Side-chain substitutions in an antibody Fv against a bacterial DUF1330 protein

The target, a bacterial DUF1330 domain-containing protein: MAQPMFVLVQFNVKDFPKYFEQYGSLMSAVVGKFGGQFLAASGDVVVQEGQSSGNLTAIIRFPSKEAATAMYESEEYAPLKAKRINELTDGGNLIFIPGLETI

The starting Fv: VH: EVQLVESGGGLVQPGGSLRLSCAASGFTFSIYLMNWVRQAPGKGLEWVGQIIPKSFYGTTHYAESVKGRFTISRDDSKNSLYLQMNSLKTEDTAVYYCARGNLFNPSDIYWGQGTTVTVSS VL: DIVMTQTPLSLSVTPGQPASISCKSSQSLPEVAGYTFLNWVLQKPGQSPQRLIYEVSKRDSGVPDRFSGSGSGTDFTLKISRVEAEDVGVYYCMQSFIRFTFGQGTKLEIK

Here is the predicted structure of the unmutated complex.
Amino acid sequence: MAQPMFVLVQFNVKDFPKYFEQYGSLMSAVVGKFGGQFLAASGDVVVQEGQSSGNLTAIIRFPSKEAATAMYESEEYAPLKAKRINELTDGGNLIFIPGLETI
Amino acid sequence: EVQLVESGGGLVQPGGSLRLSCAASGFTFSIYLMNWVRQAPGKGLEWVGQIIPKSFYGTTHYAESVKGRFTISRDDSKNSLYLQMNSLKTEDTAVYYCARGNLFNPSDIYWGQGTTVTVSS
Amino acid sequence: DIVMTQTPLSLSVTPGQPASISCKSSQSLPEVAGYTFLNWVLQKPGQSPQRLIYEVSKRDSGVPDRFSGSGSGTDFTLKISRVEAEDVGVYYCMQSFIRFTFGQGTKLEIK
Repeated sequence: MAQPMFVLVQFNVKDFPKYFEQYGSLMSAVVGKFGGQFLAASGDVVVQEGQSSGNLTAIIRFPSKEAATAMYESEEYAPLKAKRINELTDGGNLIFIPGLETI
Repeated sequence: EVQLVESGGGLVQPGGSLRLSCAASGFTFSIYLMNWVRQAPGKGLEWVGQIIPKSFYGTTHYAESVKGRFTISRDDSKNSLYLQMNSLKTEDTAVYYCARGNLFNPSDIYWGQGTTVTVSS
Repeated sequence: DIVMTQTPLSLSVTPGQPASISCKSSQSLPEVAGYTFLNWVLQKPGQSPQRLIYEVSKRDSGVPDRFSGSGSGTDFTLKISRVEAEDVGVYYCMQSFIRFTFGQGTKLEIK
């Protein structure tokens, strides 16, 4: 049984309309090509303890580490990654979290 | 199941105002981008504007033909989308549809039933 | 601003015969990871619009396989291999990437 990979993103989005027009609205198609699925996304997370990082939080599930890595390193994602990093956000996190082997 | 039902249409004189509603059910309304689209009698479909989820700051965009006169809002607690139309003109006469969109998937579109607005003196 | 131009604006087709509708955009539509957000929508008489085709060539649920879409860049086509009486209505191409942009519509009638 392959262990799923969860990707947590916490970005500092500069301009939400521009972010979605040039990046965010395309991401379901891109991650879906590699078996990924958005599980959660919000620009207004509920903080129960501590403080959130960034102004956009999302969780994406991939069927494996190999699938998540393939998406992240793909030619399809490369121009979107460059635009996110260089233009659309002011820093943030994108981390891979190995899934637990539970149902 | 997913349903979008528009209401609030009617007859109004030029220069008047009208507020349309779109009642949503069968999905989590608050996470979806919402659009207004209209169709004048005997004419094609025309995009009016959109509002993104409030969790992404609720930004609105409008077609140039309605900018400054129309305001889109949403009430996520009532699963409702609104179109406030002010300074109405005869060319605003149309059937108005709400349409569900998806911020993360431009292919994910669902159409409402429509409500008729007639602007005449 | 993107302008979507459909040809023809009206079609009269004998039942069982093919039909073809062209949609041309004034600029290449955005393409990401091989996806272009070009849709075909049918509005039957007295009804609200309903999606037929999304992402250029993908049929929506319940759409018969006699409908097919193709194209890229600025040129897109909807084909109906064998027109049936129930296909009567107005067909719109539309792009849905940033905002909705519609073609003028093509009215299909049975002769």

Antibody residues carry the prefix H: for the heavy chain or L: for the light chain, and target residues carry none. Numbering is sequential along each chain. All structures and binding outcomes here are computed, not measured.

The site combines a helical surface, including F16, P17, F20, E21, S25, L26, S28 and A29, with strand residues F38, A41, S42 and L56 and loop residues G43, D44 and E76. CDR-H2 reaches from F16 to the G43 loop, while CDR-H3 spans F20, S25, S28 and the neighboring strand. CDR-L1 lies by L26, A29 and E76, and CDR-L3 gathers around E21. The starting Fv is the first running best.

1. L:V32→M is predicted to underperform the running best by a wide margin. The CDR-L1 valine rests against target L26, whereas the methionine candidate cannot be placed reliably on the target. Both side chains are nonpolar, so the likely difficulty is shape: a long, flexible chain may not fit where a short, branched one does.

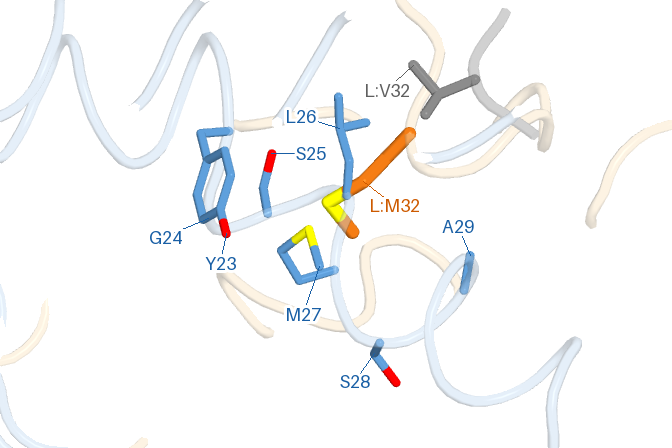
L:V32→M laid onto the earlier pose beside target Y23 through A29, with the old side chain gray, the new one orange and target residues blue. Only one of the repeated predictions is pictured each time, with dashes for its possible hydrogen bonds; the discussion ignores those that don't recur across predictions.

2. The computed effect of H:L103→P is unfavorable for binding. This CDR-H3 leucine leans on target F20, and with proline no dependable binding arrangement emerges. Proline has less reach, restricts the backbone and lacks an amide hydrogen, any of which could unsettle the loop.

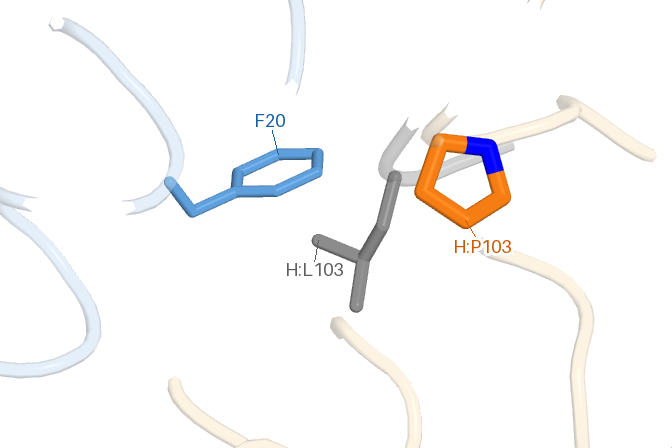
H:L103→P with target F20.

3. L:R99→H appears to have essentially no effect on predicted binding. The CDR-L3 arginine forms a salt bridge with target E21, while histidine makes no lasting contact. Elsewhere, L:Y35 gains contact with K33. The salt bridge may contribute little, as is common when charges must give up water to pair, or the new contact may offset its loss. The running best keeps arginine.

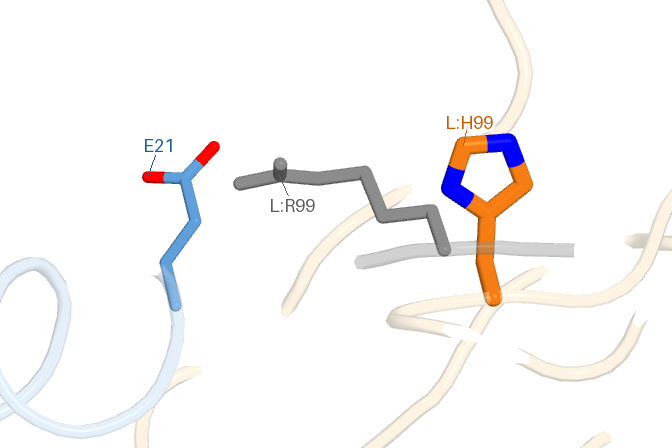
L:R99→H with target E21.

4. The modelled binding call for H:F56→S is a large loss. From CDR-H2, phenylalanine nestles among target F16, F20, A41, S42, G43 and L56, where helix meets strands. The serine candidate has no trustworthy placement. A small hydroxyl side chain probably leaves this largely hydrophobic space unfilled.

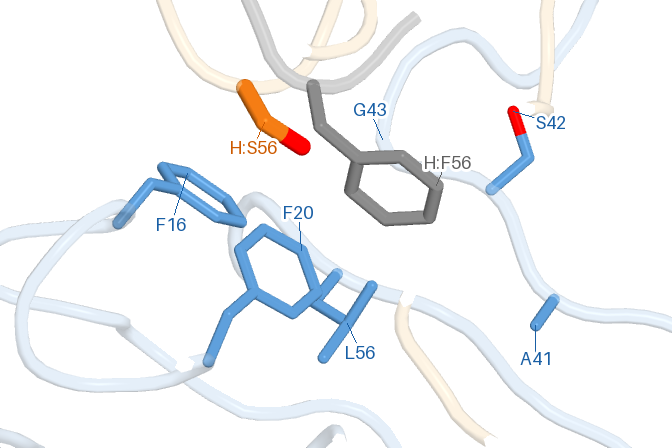
H:F56→S with target F16, F20, A41, S42, G43 and L56.

5. Relative to the running best, H:I52→F is predicted to strongly favor complex formation. The CDR-H2 isoleucine has no persistent contact with the target, but phenylalanine reaches P17. L:I98 also picks up F20 and S25. Aromatic faces stack well on proline rings, and this pairing may help seat the light chain too. The substitution is carried forward into the new running best.

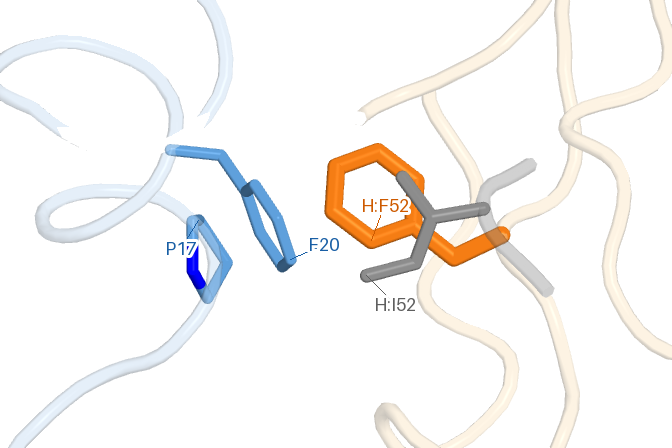
H:I52→F with target P17 and F20.

6. Introducing L:P30→K is expected to leave binding about where it is. The CDR-L1 proline only grazes target L26, while lysine lies against it, presumably through the hydrocarbon part of its side chain. Any benefit may be cancelled by giving up proline's rigidity. Proline stays.

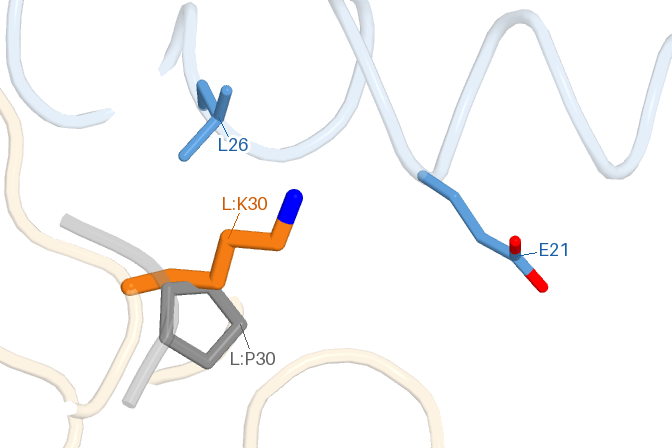
L:P30→K with target E21 and L26.

7. H:F56→L falls far short of the running best in predicted binding. Phenylalanine contacts target F16, F20, S42, G43 and L56, but leucine meets only F20 and A41. H:Y57 gains a hydrogen bond to the N55 backbone, yet H:L103 loses its backbone hydrogen bond to S25, H:F104 leaves F20, and L:F97 leaves S25. Hydrophobicity alone seems insufficient here, and the flat ring may help position the other loops.

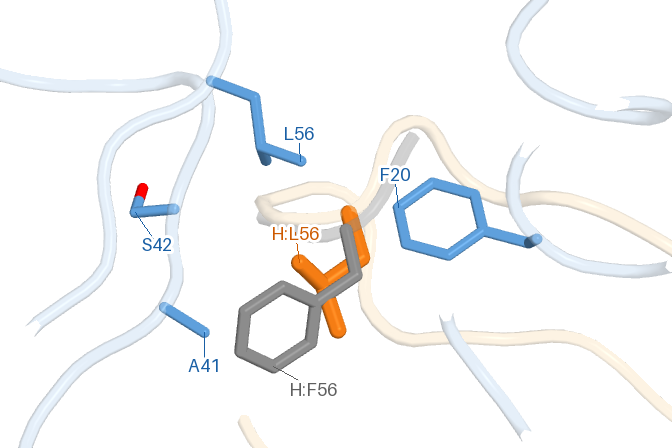
H:F56→L with target F20, A41, S42 and L56, the old binder laid onto the new pose.

8. The modelled effect of H:P106→H is highly unfavorable for binding. The CDR-H3 proline sits against target S25. Histidine keeps that contact and adds a hydrogen bond to the S25 backbone, while H:F56 loses touch with G43. These small changes do not explain so large a drop; proline may be holding the loop in a useful shape.

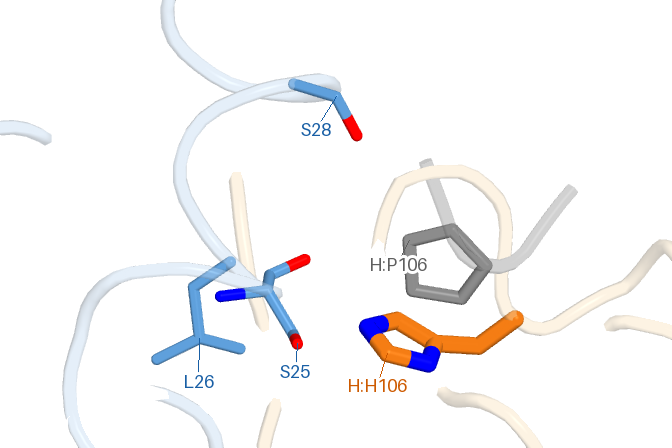
H:P106→H with target S25, L26 and S28.

9. H:L103→I appears to impair predicted binding severely. In the running best, leucine touches target F20 and its backbone hydrogen-bonds to S25. With isoleucine, the complex has no reliable geometry. The two side chains are isomers, but isoleucine branches next to the backbone. Together with the proline candidate, this suggests that the position needs leucine's shape and an uncrowded main chain.

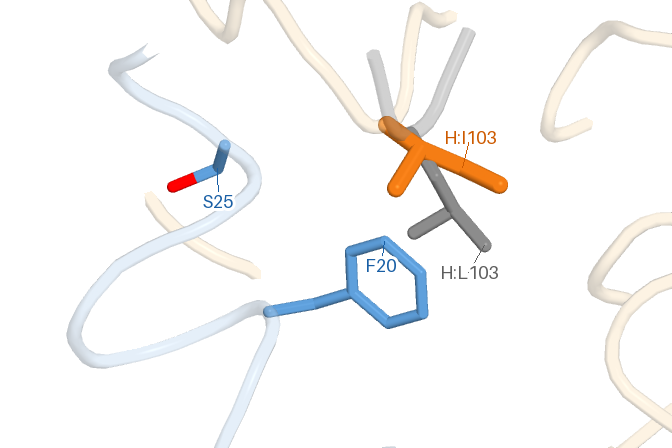
H:L103→I with target F20 and S25.

10. The computed binding call for L:I98→A is a loss. The CDR-L3 isoleucine covers target F20, E21 and S25, whereas alanine retains only E21. New contacts form from H:F52 to F16 and from L:F37 to L26, but they apparently cannot replace the nonpolar bulk removed from the helix face.

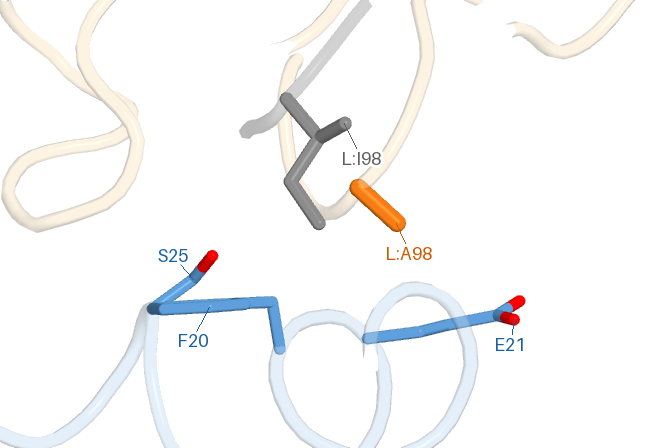
L:I98→A with target F20, E21 and S25.

11. Relative to the running best, L:P30→F is predicted to disfavor complex formation. Phenylalanine turns proline's glancing touch on target L26 into full contact, but L:I98 loses S25. Lysine also reaches L26 without benefit, so that contact seems to offer little from this position, and a rigid, bulky ring may disturb nearby CDR-L3.

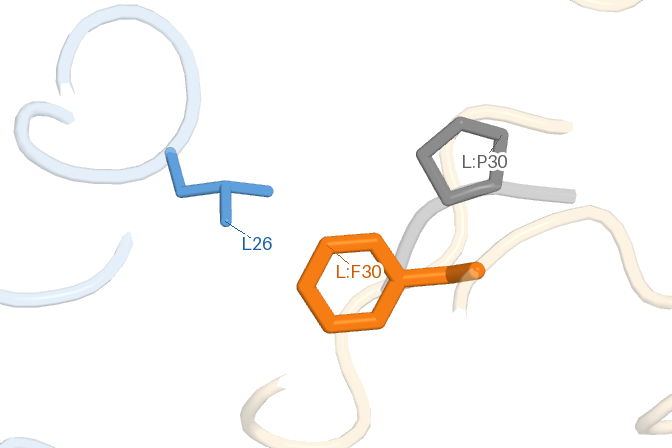
L:P30→F with target L26.

12. Introducing L:A33→Q is expected to lower binding. Both alanine and glutamine at this CDR-L1 position lie against target E76, so the contacts offer no clear explanation. One possibility is that glutamine gives up mobility and hydration without earning a hydrogen bond in return.

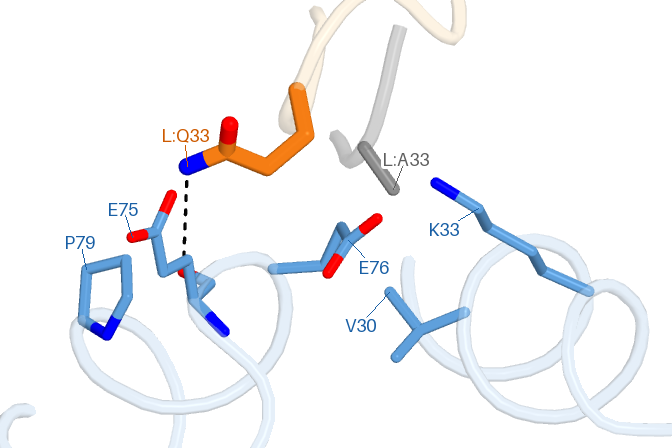
L:A33→Q with target V30, K33, E75, E76 and P79.

13. H:F104→M greatly underperforms the running best in modelled binding. The CDR-H3 phenylalanine fits against target F20, F38 and A41. Methionine keeps F20 and F38 and makes a backbone hydrogen bond to S28, but loses A41. A flexible thioether is probably a poor replacement for a broad, rigid ring between helix and strand.

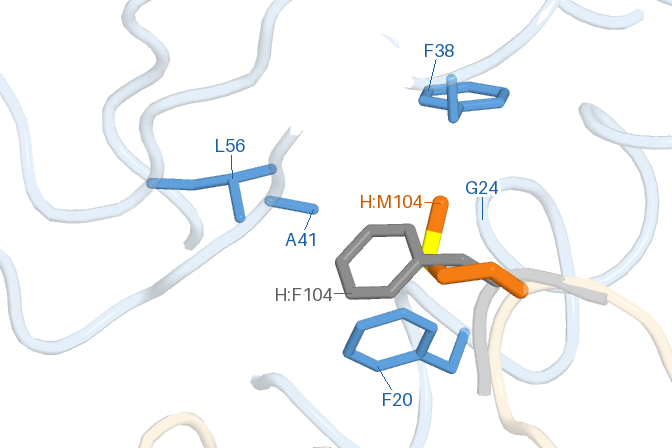
H:F104→M with target F20, G24, F38, A41 and L56.

14. The predicted effect of L:Y35→V is highly favorable for binding. The CDR-L1 tyrosine touches target A29 and K33, while valine touches only A29. The contacts alone do not account for the gain. A compact nonpolar group may suit the alanine surface better, letting the loop settle without crowding. Valine joins H:F52 in the running best.

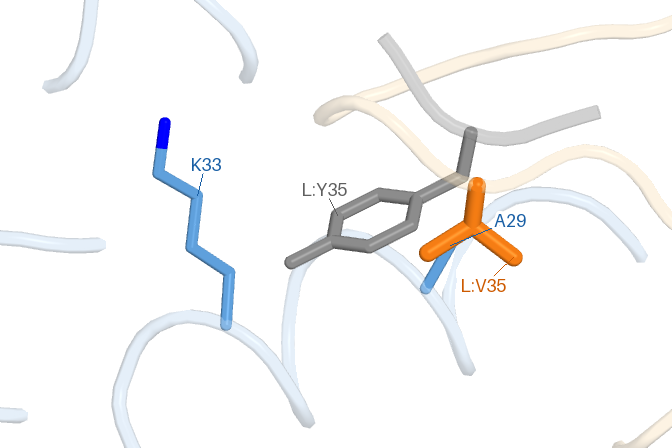
L:Y35→V with target A29 and K33.

15. L:F97→V appears to make little difference to computed binding. The CDR-L3 phenylalanine spans target E21, S25 and L26, and valine keeps E21 and L26. Meanwhile H:S55 gains S42 and trades its packing against G43 and D44 for backbone hydrogen bonds, and H:T59 loses P17. The ring seems dispensable here, but with no predicted gain the running best retains it.

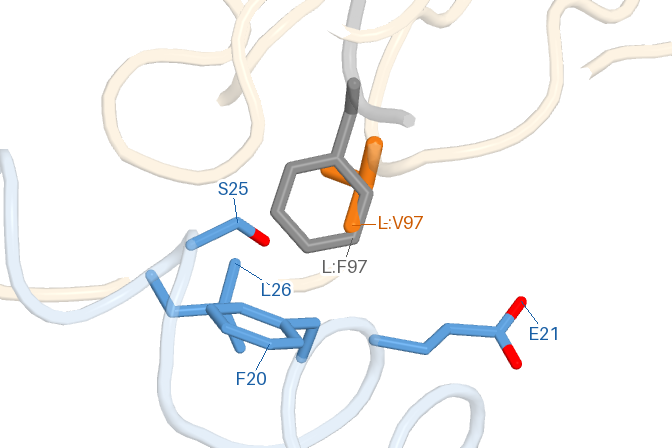
L:F97→V with target F20, E21, S25 and L26.

16. The predicted binding call for H:F56→W is a large loss. Tryptophan keeps phenylalanine's contacts with target F16, F20, S42, G43 and L56, and adds A41. H:F52 gains F20 and H:S55 switches from packing to backbone hydrogen bonds with G43 and D44, but H:F104 loses L56. Wider contact need not mean better fit: the larger ring may crowd the space it shares with H:F104.

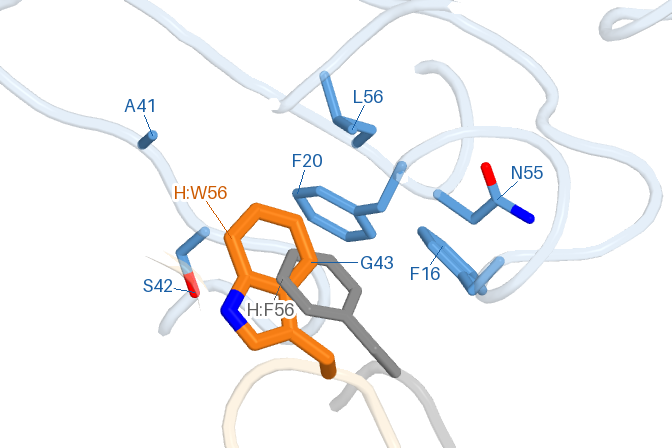
H:F56→W with target F16, F20, A41, S42, G43, N55 and L56.

17. Relative to the running best, H:F104→N is predicted to strongly disfavor complex formation. Phenylalanine now rests on target F20, A41 and L56, whereas asparagine finds no stable partner and the Fv shifts on the target. H:F52 gains F20, H:S55 again exchanges packing for backbone hydrogen bonds, and H:F56 loses G43. A small polar amide seems ill suited to this nonpolar patch, and the methionine result also points to a need for the ring.

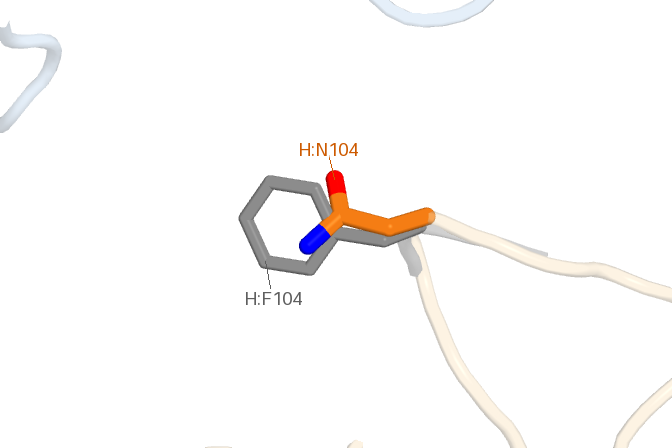
H:F104→N, with the old binder laid onto the new pose and no target residue drawn.

The best design overall carries H:I52→F/L:Y35→V and is predicted to bind far better than the starting Fv.

Its sequence: VH: EVQLVESGGGLVQPGGSLRLSCAASGFTFSIYLMNWVRQAPGKGLEWVGQIFPKSFYGTTHYAESVKGRFTISRDDSKNSLYLQMNSLKTEDTAVYYCARGNLFNPSDIYWGQGTTVTVSS VL: DIVMTQTPLSLSVTPGQPASISCKSSQSLPEVAGVTFLNWVLQKPGQSPQRLIYEVSKRDSGVPDRFSGSGSGTDFTLKISRVEAEDVGVYYCMQSFIRFTFGQGTKLEIK

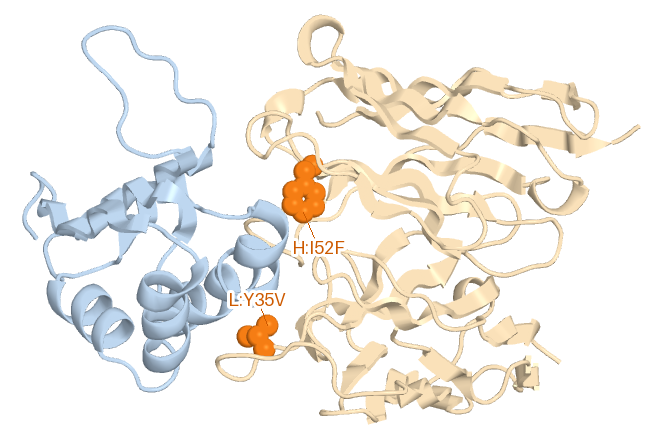
The final complex, with the target pale blue, the Fv pale orange and the side chains from H:I52→F/L:Y35→V as orange spheres.

The predictions favor a binder that fits closely onto the hydrophobic patch around target F16, F20, A41 and L56. H:F56 and H:F104 carry this part of the interface, and phenylalanine is preferred at both. Serine, leucine and tryptophan all fare much worse than H:F56, as do methionine and asparagine in place of H:F104. Beside them, the predictions favor an aromatic H:F52 against P17, leucine's particular shape at H:L103, and proline at H:P106 against S25.

On the light chain, they favor compact nonpolar side chains along the helical surface: L:V32 on L26 and V30, L:A33 by V30, K33 and E76, and L:V35 on A29. L:I98 appears to need more bulk than alanine offers to cover F20, E21 and S25. There is some freedom nearby, since L:F97 tolerates valine, L:R99 tolerates histidine, and L:P30 tolerates lysine, though not phenylalanine.

The changes to avoid, on these predictions, are resizing the central rings, altering branching or proline placement in CDR-H3, and lengthening the small CDR-L1 side chains. An added contact or hydrogen bond does not appear to make up for a poorer fit at those positions.